The surface that the binder covered on its target, an ArsR family transcriptional regulator from Pseudonocardiaceae, was mostly helical, with exposed hydrophobic side chains bordered by loops and charged residues. The binder, a 76-residue minibinder, laid two helices across it. Every structure and outcome described here came from prediction, and no affinity was measured.

Target: MDSGGHKRCVPLGQGMDPAEARRIAEIFKALSSPVRLELLRLLQLAPSGESCVCDLVDSVGLSQGTVSHHLRVLAEAGLVRGERRGTWGWYVAIPERLEEVGRLLGQPIGSM

Starting binder: SAEEEFKEAFKNFREAQKRVPRTFMDYLSAVRRGDEEATDRSAEAFLDAYDNFEDKLDAYAEKFGEYIEEQKRKAQ

The two are predicted to dock like this:
């Protein structure tokens, strides 16, 4: 196998640092919840990609506090964006980010 | 050897890593086309793929750390 002509004797040469891998994996950790996948699905199915927190609460059948917590986890991962419109919290899915996330772990970590 | 264990853990980690984006993209595709059964199946497949990936990453991180510490001692 032709790998001897380059700097490939040790996996370190491709950004194989586990700490770097964990930072990228945190995005998928935010998605590793049935509730958060359902919330994301509801946002993707909304005509504009956004919903207010009340509508999401009605759909998933959990408390507003619980739903808001899960949305904050998604927002911290950059998968949704929350904003206030008057007294209501609204959340928007970020479609380009979702597609970008699918590509992130499909490549060697160090090549991002 | 420590190097062999590290390389095996890395290989296992890379295999697990590939499943995560594949299953997630299957989920996104199923959601877009409104296929509820495929959405449920792909969501479960993604959750399983992520759990396995996390286990393999933990194992890889452990062997990586052991290998790096051994290399540092040899360089002193």
């Amino acid at each position: 196998m032709d790998s001897g002509g380059h700097k490939r004797c040790v996996p370190l040469g491709q950004g194989m640092d586990p700490a770097e891998a964990r930072r990228i994996a945190e995005i998928f950790k935010a998605l590793s919840s049935p509730v958060r996948l359902e919330l994301l699905r509801l946002l993707q199915l909304a005509p504009s990609g956004e919903s207010c927190v009340c509508d999401l609460v009605d759909s998933v059948g959990l408390s507003q506090g619980t739903v808001s917590h899960h949305l904050r986890v998604l927002a911290e991962a950059g998968l949704v964006r929350g904003e206030r419109r008057g007294t209501w919290g609204w959340y928007v899915a970020i479609p380009e980010r979702l597609e970008e996330v699918g590509r992130l772990l499909g490549q060697p970590i160090g090549s991002m | 050897s420590a190097e062999e264990e590290f390389k095996e853990a890395f290989k296992n980690f890379r295999e697990a890593q590939k499943r995560v984006p594949r299953t997630f993209m299957d989920y996104l595709s199923a959601v877009r086309r409104g296929d509820e059964e495929a959405t449920d199946r792909s969501a479960e497949a993604f959750l399983d793929a992520y759990d396995n990936f996390e286990d393999k990453l933990d194992a890889y991180a452990e062997k990586f750390g052991e290998y790096i510490e051994e290399q540092k001692r040899k360089a002193q």

The binder's first helix reached the target around Leu98 to Gly106 and Leu37 to Leu45, while its second ran from target Pro18 past Phe28 to Leu37. Each mutant was made from, and compared with, the working design, meaning the best binder up to that point.

## Mutant 1: positions 27 and 67

The first mutant had serine in place of Tyr27 and leucine in place of Tyr67. Tyr27 had rested on target Leu37 and hydrogen-bonded to its backbone, whereas Tyr67 had no lasting contact. Computed binding went down sharply, and the binder could not be placed reliably. Losing the ring at 27 was the likelier cause, since serine offers a leucine little nonpolar surface.

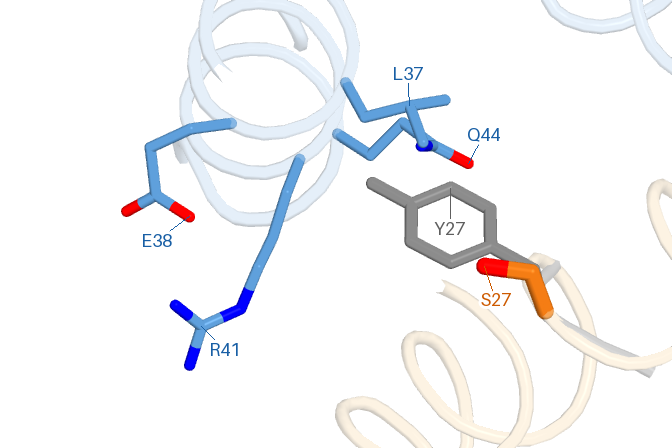
Serine (orange) in place of Tyr27 (gray), overlaid on the earlier pose, with target Leu37 and Arg41 in blue. Dashes in these pictures mark polar contacts in a single prediction; the text follows the consensus of the predictions, so the two can differ.

## Mutant 2: positions 21 and 46

Aspartate went in place of Pro21, which had touched target Gly102, Leu105 and Gly106, and tryptophan in place of Phe46, which had met target Phe28, Leu31 and Leu37. Computed binding fell steeply, leaving no dependable model of the complex. A charge beside a leucine or an oversized ring could each have been responsible.

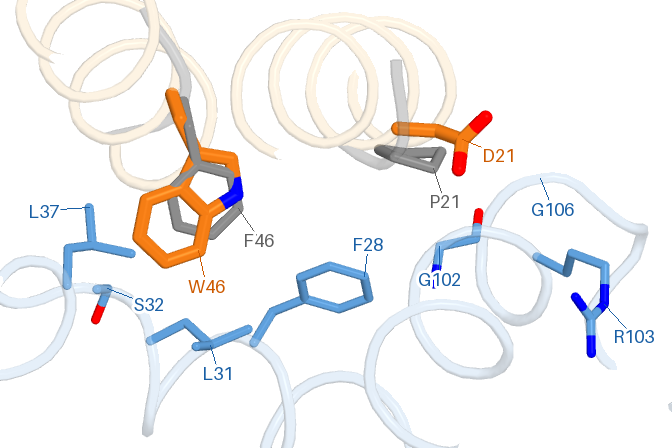
Aspartate at 21 and tryptophan at 46, overlaid on the earlier pose, with target Phe28, Leu31 and Gly102.

## Mutant 3: three tyrosines and a glutamine

This mutant put phenylalanine in place of both Tyr27 and Tyr60, histidine in place of Tyr50, and glutamate in place of the noncontacting Gln71. Tyr27 and Tyr60 had hydrogen-bonded to the target backbone at Leu37 and Met16, and Tyr50 had covered target Phe28, Lys29 and Ser32. Computed binding went down. Both phenylalanines still packed but lacked those bonds, and His50's new hydrogen bonds to target Lys29 and Ser32 apparently did not offset the combined losses.

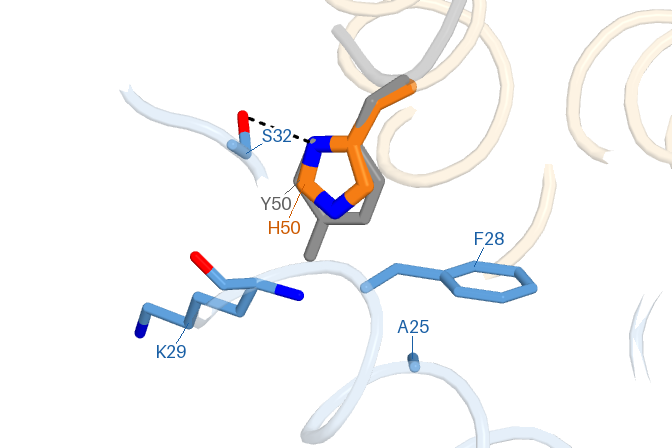
Histidine in place of Tyr50, with target Phe28, Lys29 and Ser32.

## Mutant 4: positions 17 and 27

Leucine stood in place of Gln17 and valine in place of Tyr27. The old residues had packed against target Leu105 and Leu37, respectively, each bonding to its partner's backbone. A large drop in computed binding followed, with no trustworthy pose. Neither new side chain can hydrogen-bond, and valine probably lacked the ring's reach.

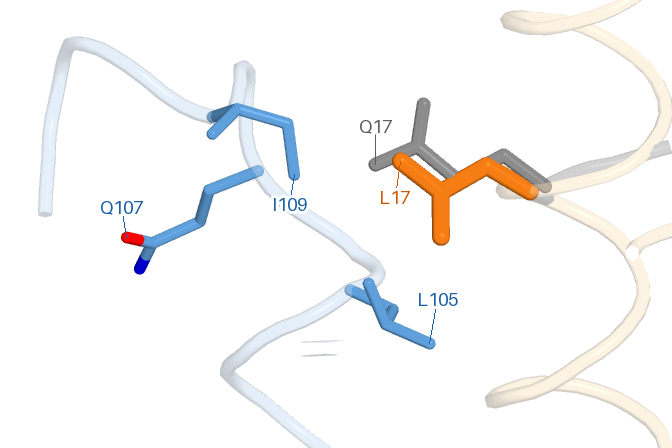
Leucine in place of Gln17, overlaid on the earlier pose, with target Leu105 and Gln107.

## Mutant 5: two serines

Serine was put in place of both Pro21, which lay against target Gly102, Leu105 and Gly106, and Phe53, which covered target Ala25. Computed binding declined. Ser21 hydrogen-bonded to the Gly102 backbone and still touched Leu105, but Ser53 made no stable contact, suggesting that the missing ring was the greater cost.

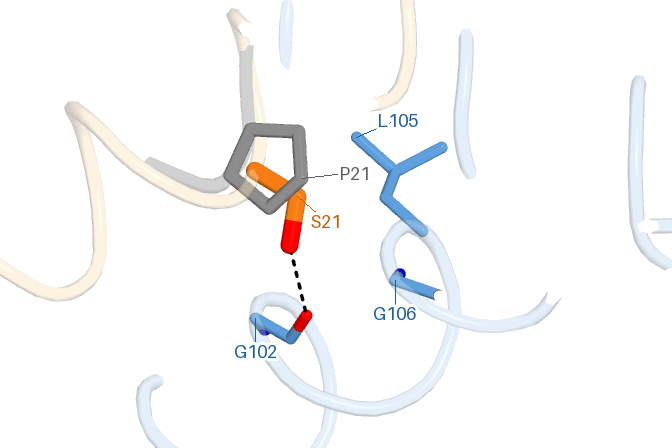
Serine in place of Pro21, with target Gly102, Leu105 and Gly106.

## Mutant 6: two phenylalanines

Next came asparagine in place of Phe6, which had no regular partner, and tryptophan in place of Phe64, which had touched target Leu12 and Pro18. Computed binding went up, and this became the working design. Asn6 did not engage the target and Trp64 kept only Pro18, so the contacts did not explain the gain.

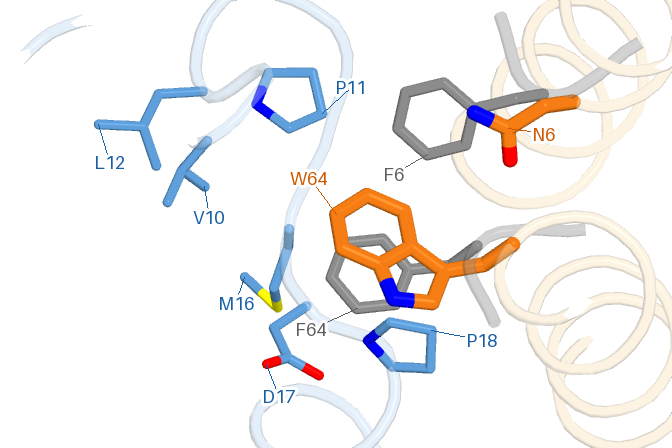
Asparagine at 6 and tryptophan at 64, with target Leu12, Met16 and Pro18.

## Mutant 7: two leucines

Glycine went in place of Leu47, which had spanned target Ser32, Ser33, Pro34 and Leu37, and glutamine in place of Leu57, which had met target Ala21 and Arg22. Computed binding dropped heavily, and the binder's position became uncertain. Glycine removes a side chain and tends to loosen a helix, so both packing and fold may have suffered.

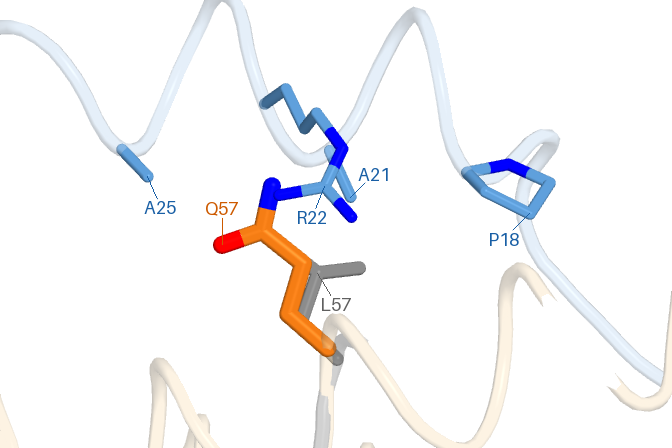
Glutamine in place of Leu57, overlaid on the earlier pose, with target Ala21 and Arg22.

## Mutant 8: positions 21 and 27

Serine in place of Pro21 was now paired with phenylalanine in place of Tyr27. The proline had touched target Leu105, and the tyrosine had packed and hydrogen-bonded at target Leu37. Computed binding rose, and both mutations were kept. Ser21 bonded to the backbone of target Gly102, Phe27 stayed on Leu37, and binder Phe10 reached target Met16. Both mutations had appeared in losing mutants, where their companions were perhaps to blame.

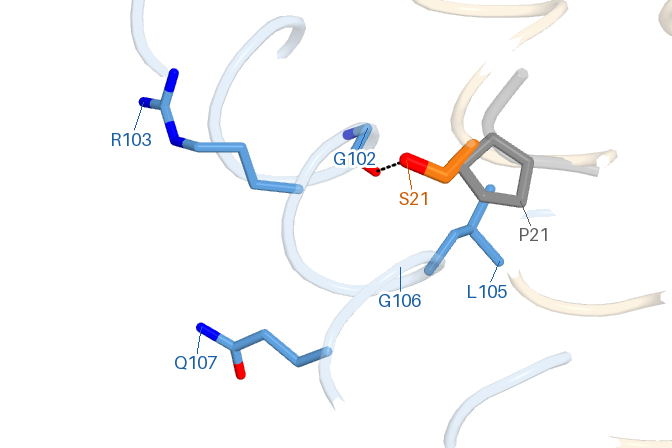
Serine in place of Pro21, with target Gly102, Arg103 and Leu105.

## Mutant 9: positions 17 and 50

The mutations were tryptophan in place of Gln17, which had contacted target Leu105 and Gln107, and glutamine in place of Tyr50, which had covered target Phe28, Lys29 and Ser32. Computed binding went far down. Trp17 touched target Met16, Ile24, Leu105 and Ile109, but Gln50 lost Lys29 and binder Phe10 left Met16. The tryptophan may have crowded its neighbors, or the ring at 50 may have been missed.

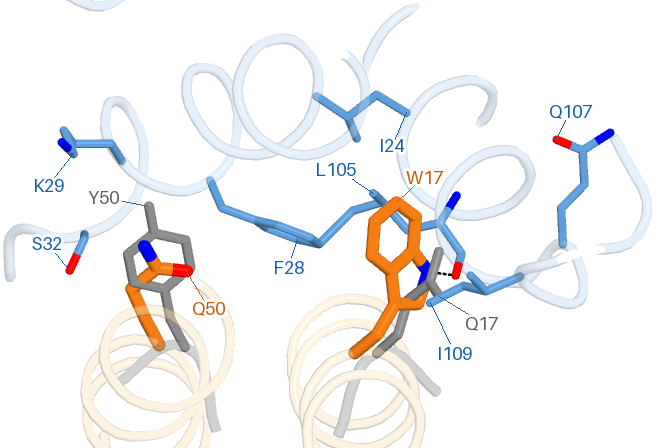
Tryptophan at 17 and glutamine at 50, with target Ile24, Phe28 and Leu105.

## Mutant 10: positions 24, 31, 32 and 67

This mutant carried leucine in place of Phe24, phenylalanine in place of both Val31 and the noncontacting Tyr67, and tryptophan in place of Arg32. On the target, Phe24 had met Leu31, Leu98 and Gly102, Val31 had met Arg41, Gln44 and Leu45, and Arg32 had formed a salt bridge with Glu99. Computed binding plunged. With no reliable pose and three interface residues altered, the cause could not be isolated.

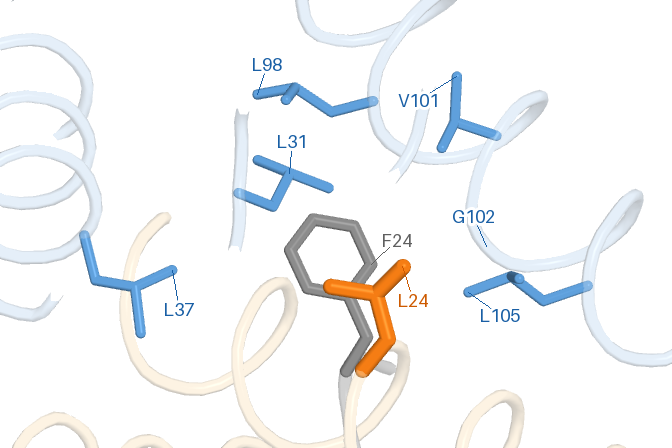
Leucine in place of Phe24, overlaid on the earlier pose, with target Leu31 and Leu98.

## Mutant 11: positions 21, 47, 57 and 67

Tyrosine went in place of both Ser21 and Leu57, aspartate in place of Leu47, and leucine in place of the noncontacting Tyr67. On the target, Ser21 had touched Gly102 and Leu105, Leu57 Ala21 and Arg22, and Leu47 the patch around Pro34. Computed binding held about level, and the working design stayed. The binder sat differently, with Tyr21 on target Phe28, Tyr57 on Pro18 and Arg22, and Asp47 grazing Lys29, so the result said little about these mutations in the original arrangement.

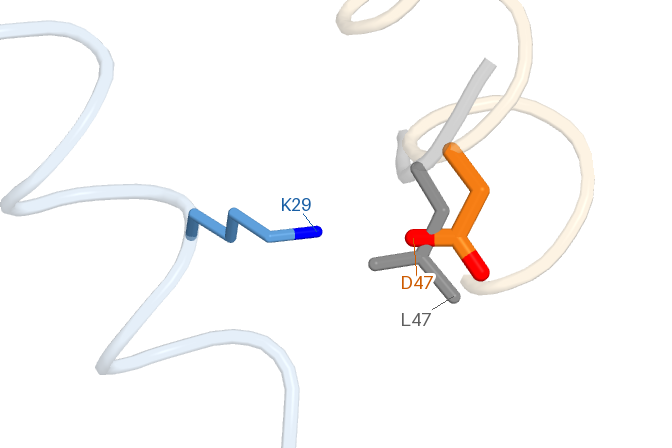
Aspartate in place of Leu47, with target Lys29 and the old binder overlaid on the new pose.

## Mutant 12: positions 27 and 57

Tryptophan stood in place of Phe27, the partner of target Leu37, and glutamate in place of Leu57, the partner of target Ala21 and Arg22. Computed binding went down. Trp27 added target Leu40 and Arg41, but Glu57 found no partner, and nearby binder residues lost contacts with Pro18 and Arg22. That loosening plausibly outweighed the extra packing.

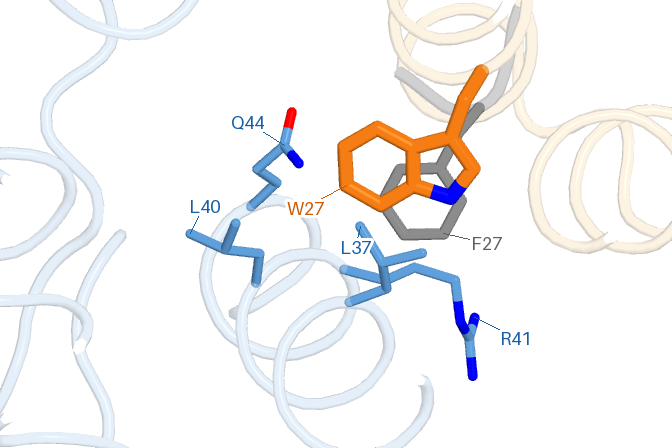
Tryptophan in place of Phe27, with target Leu37, Leu40 and Arg41.

## Mutant 13: positions 24 and 43

Tyrosine in place of Phe24 came with tryptophan in place of Ala43. Phe24 had nestled among target Leu31, Leu98 and Gly102, while Ala43 only brushed target Leu37. Computed binding fell a long way, and no convincing complex emerged. Burying a hydroxyl among leucines may have been costly, as may forcing a large ring into an alanine's space.

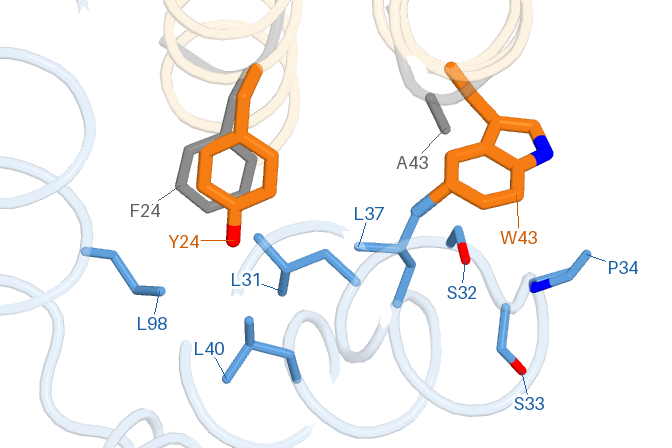
Tyrosine at 24 and tryptophan at 43, with target Leu31, Leu37 and Leu98.

## Mutant 14: positions 36 and 64

Arginine was put in place of Glu36, which had no lasting contact, and histidine in place of Trp64, which lay on target Asp17 and Pro18. Computed binding went up, and both joined the working design. His64 kept Pro18, while Arg36 formed a salt bridge with target Glu38 and leaned on target Arg41 despite their like charges. The bridge was a plausible source of the gain, though neither mutation was tested alone.

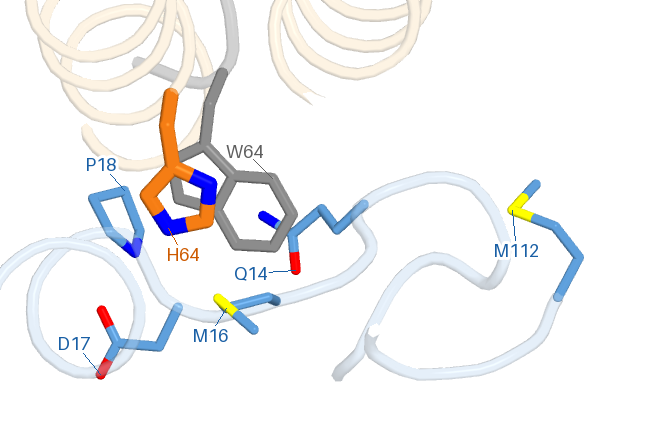
Histidine in place of Trp64, with target Asp17 and Pro18.

## Mutant 15: positions 21, 50, 58 and 64

This mutant had alanine in place of Ser21, histidine in place of Tyr50, glutamate in place of Asp58 and phenylalanine in place of His64. Their main target partners had been Gly102, the Phe28 patch, Arg22 and Pro18, respectively. Computed binding decreased. Contacts survived except for the serine's hydrogen bond to Gly102, so that loss or the smaller ring at 50 may have mattered.

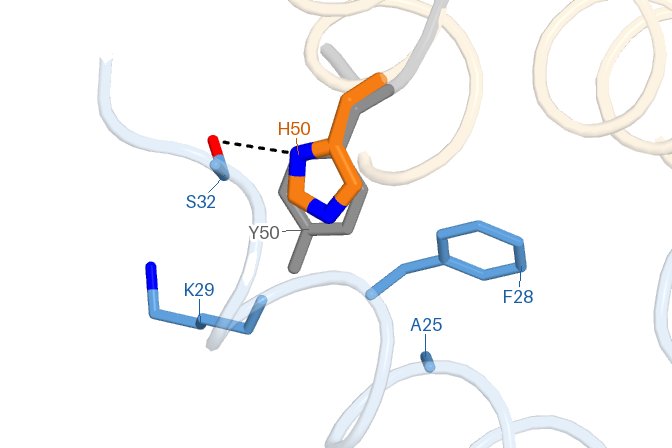
Histidine in place of Tyr50, with target Ala25, Phe28, Lys29 and Ser32.

## Mutant 16: positions 27 and 61

Isoleucine went in place of Phe27, which rested on target Leu37, and tryptophan in place of Ala61, which touched target Pro18. Computed binding went down sharply, without a credible pose. Every mutant lacking a ring at 27 had fared this way, suggesting a need for one, although Trp61 might also have been too bulky.

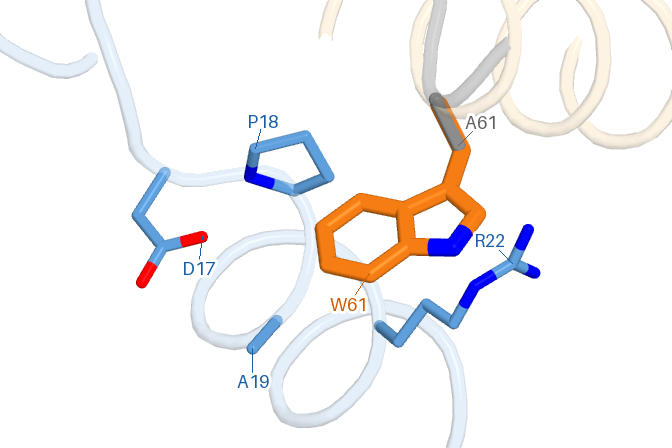
Tryptophan in place of Ala61, overlaid on the earlier pose, with target Pro18 and Arg22.

## Mutant 17: positions 31 and 32

Tyrosine stood in place of Val31, which had met target Arg41, Gln44 and Leu45, and histidine in place of Arg32, the salt-bridge partner of target Glu99. The fall in computed binding was large. Tyr31 reached target Leu40, Gln44 and Leu98, His32 kept only a hydrogen bond to Glu99, and binder residues 10, 17 and 21 lost contacts. The larger side chain may have shifted the first helix.

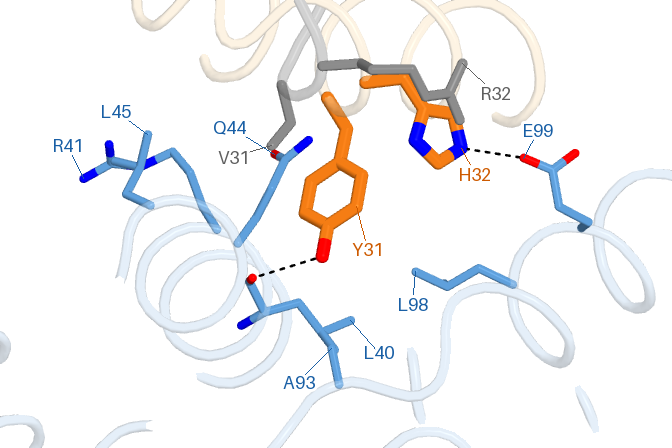
Tyrosine at 31 and histidine at 32, with target Leu40, Gln44 and Glu99.

## Mutant 18: positions 10, 25, 60 and 61

The mutations were tyrosine in place of Phe10, arginine in place of Met25, tryptophan in place of Tyr60 and leucine in place of Ala61. On the target, Phe10 had touched Gly15 and Met16, Met25 Gly102, and the other two Pro18, with Tyr60 also bonding to the Met16 backbone. Computed binding climbed, and all four were carried forward.

Tyr10 now bonded to the Met16 backbone, and Arg25 took over the Gly102 bond from binder Ser21. Trp60 and Leu61 stayed on Pro18 and added target Ala21 and Arg22, respectively, which binder Leu57 gave up. These roles may have been better filled from the new positions, but no single mutation could be credited.

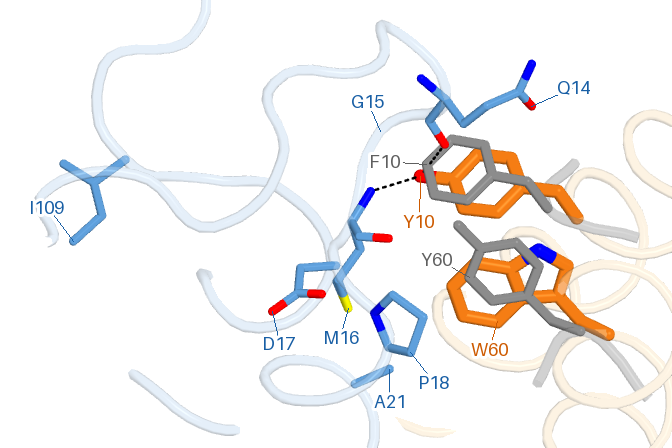
Tyrosine at 10 and tryptophan at 60, with target Met16, Pro18 and Ala21.

## Mutant 19: positions 17 and 21

Alanine went in place of Gln17, which had bonded to the backbone of target Leu105, and methionine in place of Ser21, by then only skimming target Gly102 and its surroundings. Computed binding was essentially unchanged, and neither mutation was kept. Both new residues touched Leu105, and Met21 also met target Gly102 and Arg103, perhaps balancing the lost bond.

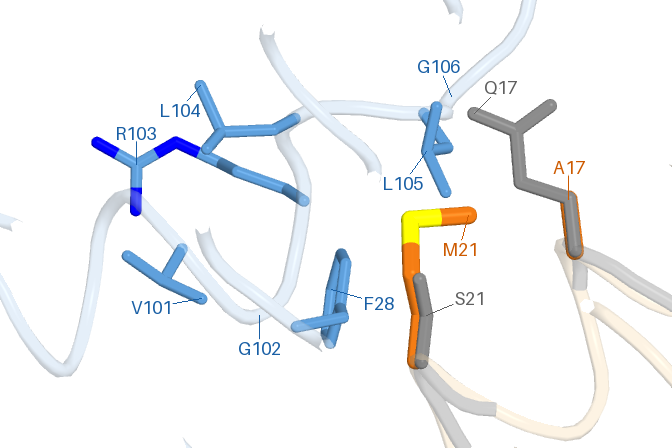
Alanine at 17 and methionine at 21, with target Gly102, Arg103 and Leu105.

## What the predictions favored

Mutant 18 was the best design overall, with computed binding far above that of the start. It carried Asn6, Tyr10, Ser21, Arg25, Phe27, Arg36, Trp60, Leu61 and His64.

Final binder: SAEEENKEAYKNFREAQKRVSRTFRDFLSAVRRGDREATDRSAEAFLDAYDNFEDKLDAWLEKHGEYIEEQKRKAQ

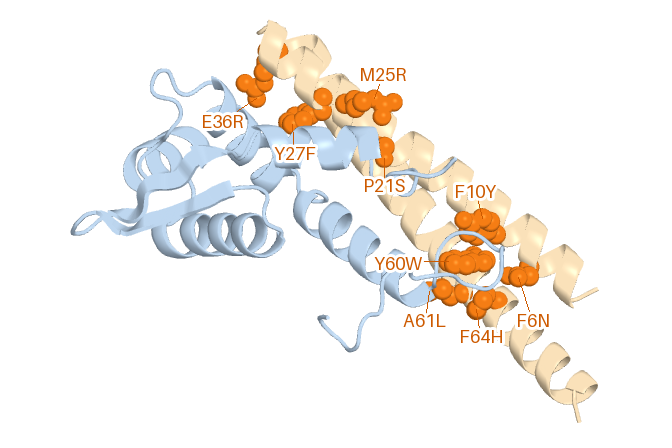
The final complex, with the target pale blue, the binder pale orange and side chains that differ from the start as orange spheres.

The predictions favored a hydrophobic center, with binder Phe24 against target Leu31 and Leu98, binder Phe27, Phe46 and Leu47 around target Leu37, binder Tyr50 and Phe53 over target Phe28, and a compact valine at 31. Around it, the best design enclosed target Pro18 with Trp60, Leu61 and His64, bonded to the target backbone through Tyr10, Gln17 and Arg25, and paired Arg36 with target Glu38. Positions 21 and 64 accepted several kinds of side chain.

Because mutations always came in groups, the warnings remained inferences. The predictions disfavored removing the ring at 27 or 53, replacing Phe24 or Tyr50, putting glutamine or glutamate at 57, and adding aromatic bulk at 17, 31, 43 or 46. They favored keeping the snug nonpolar center and refining the packing and polar contacts at its rim.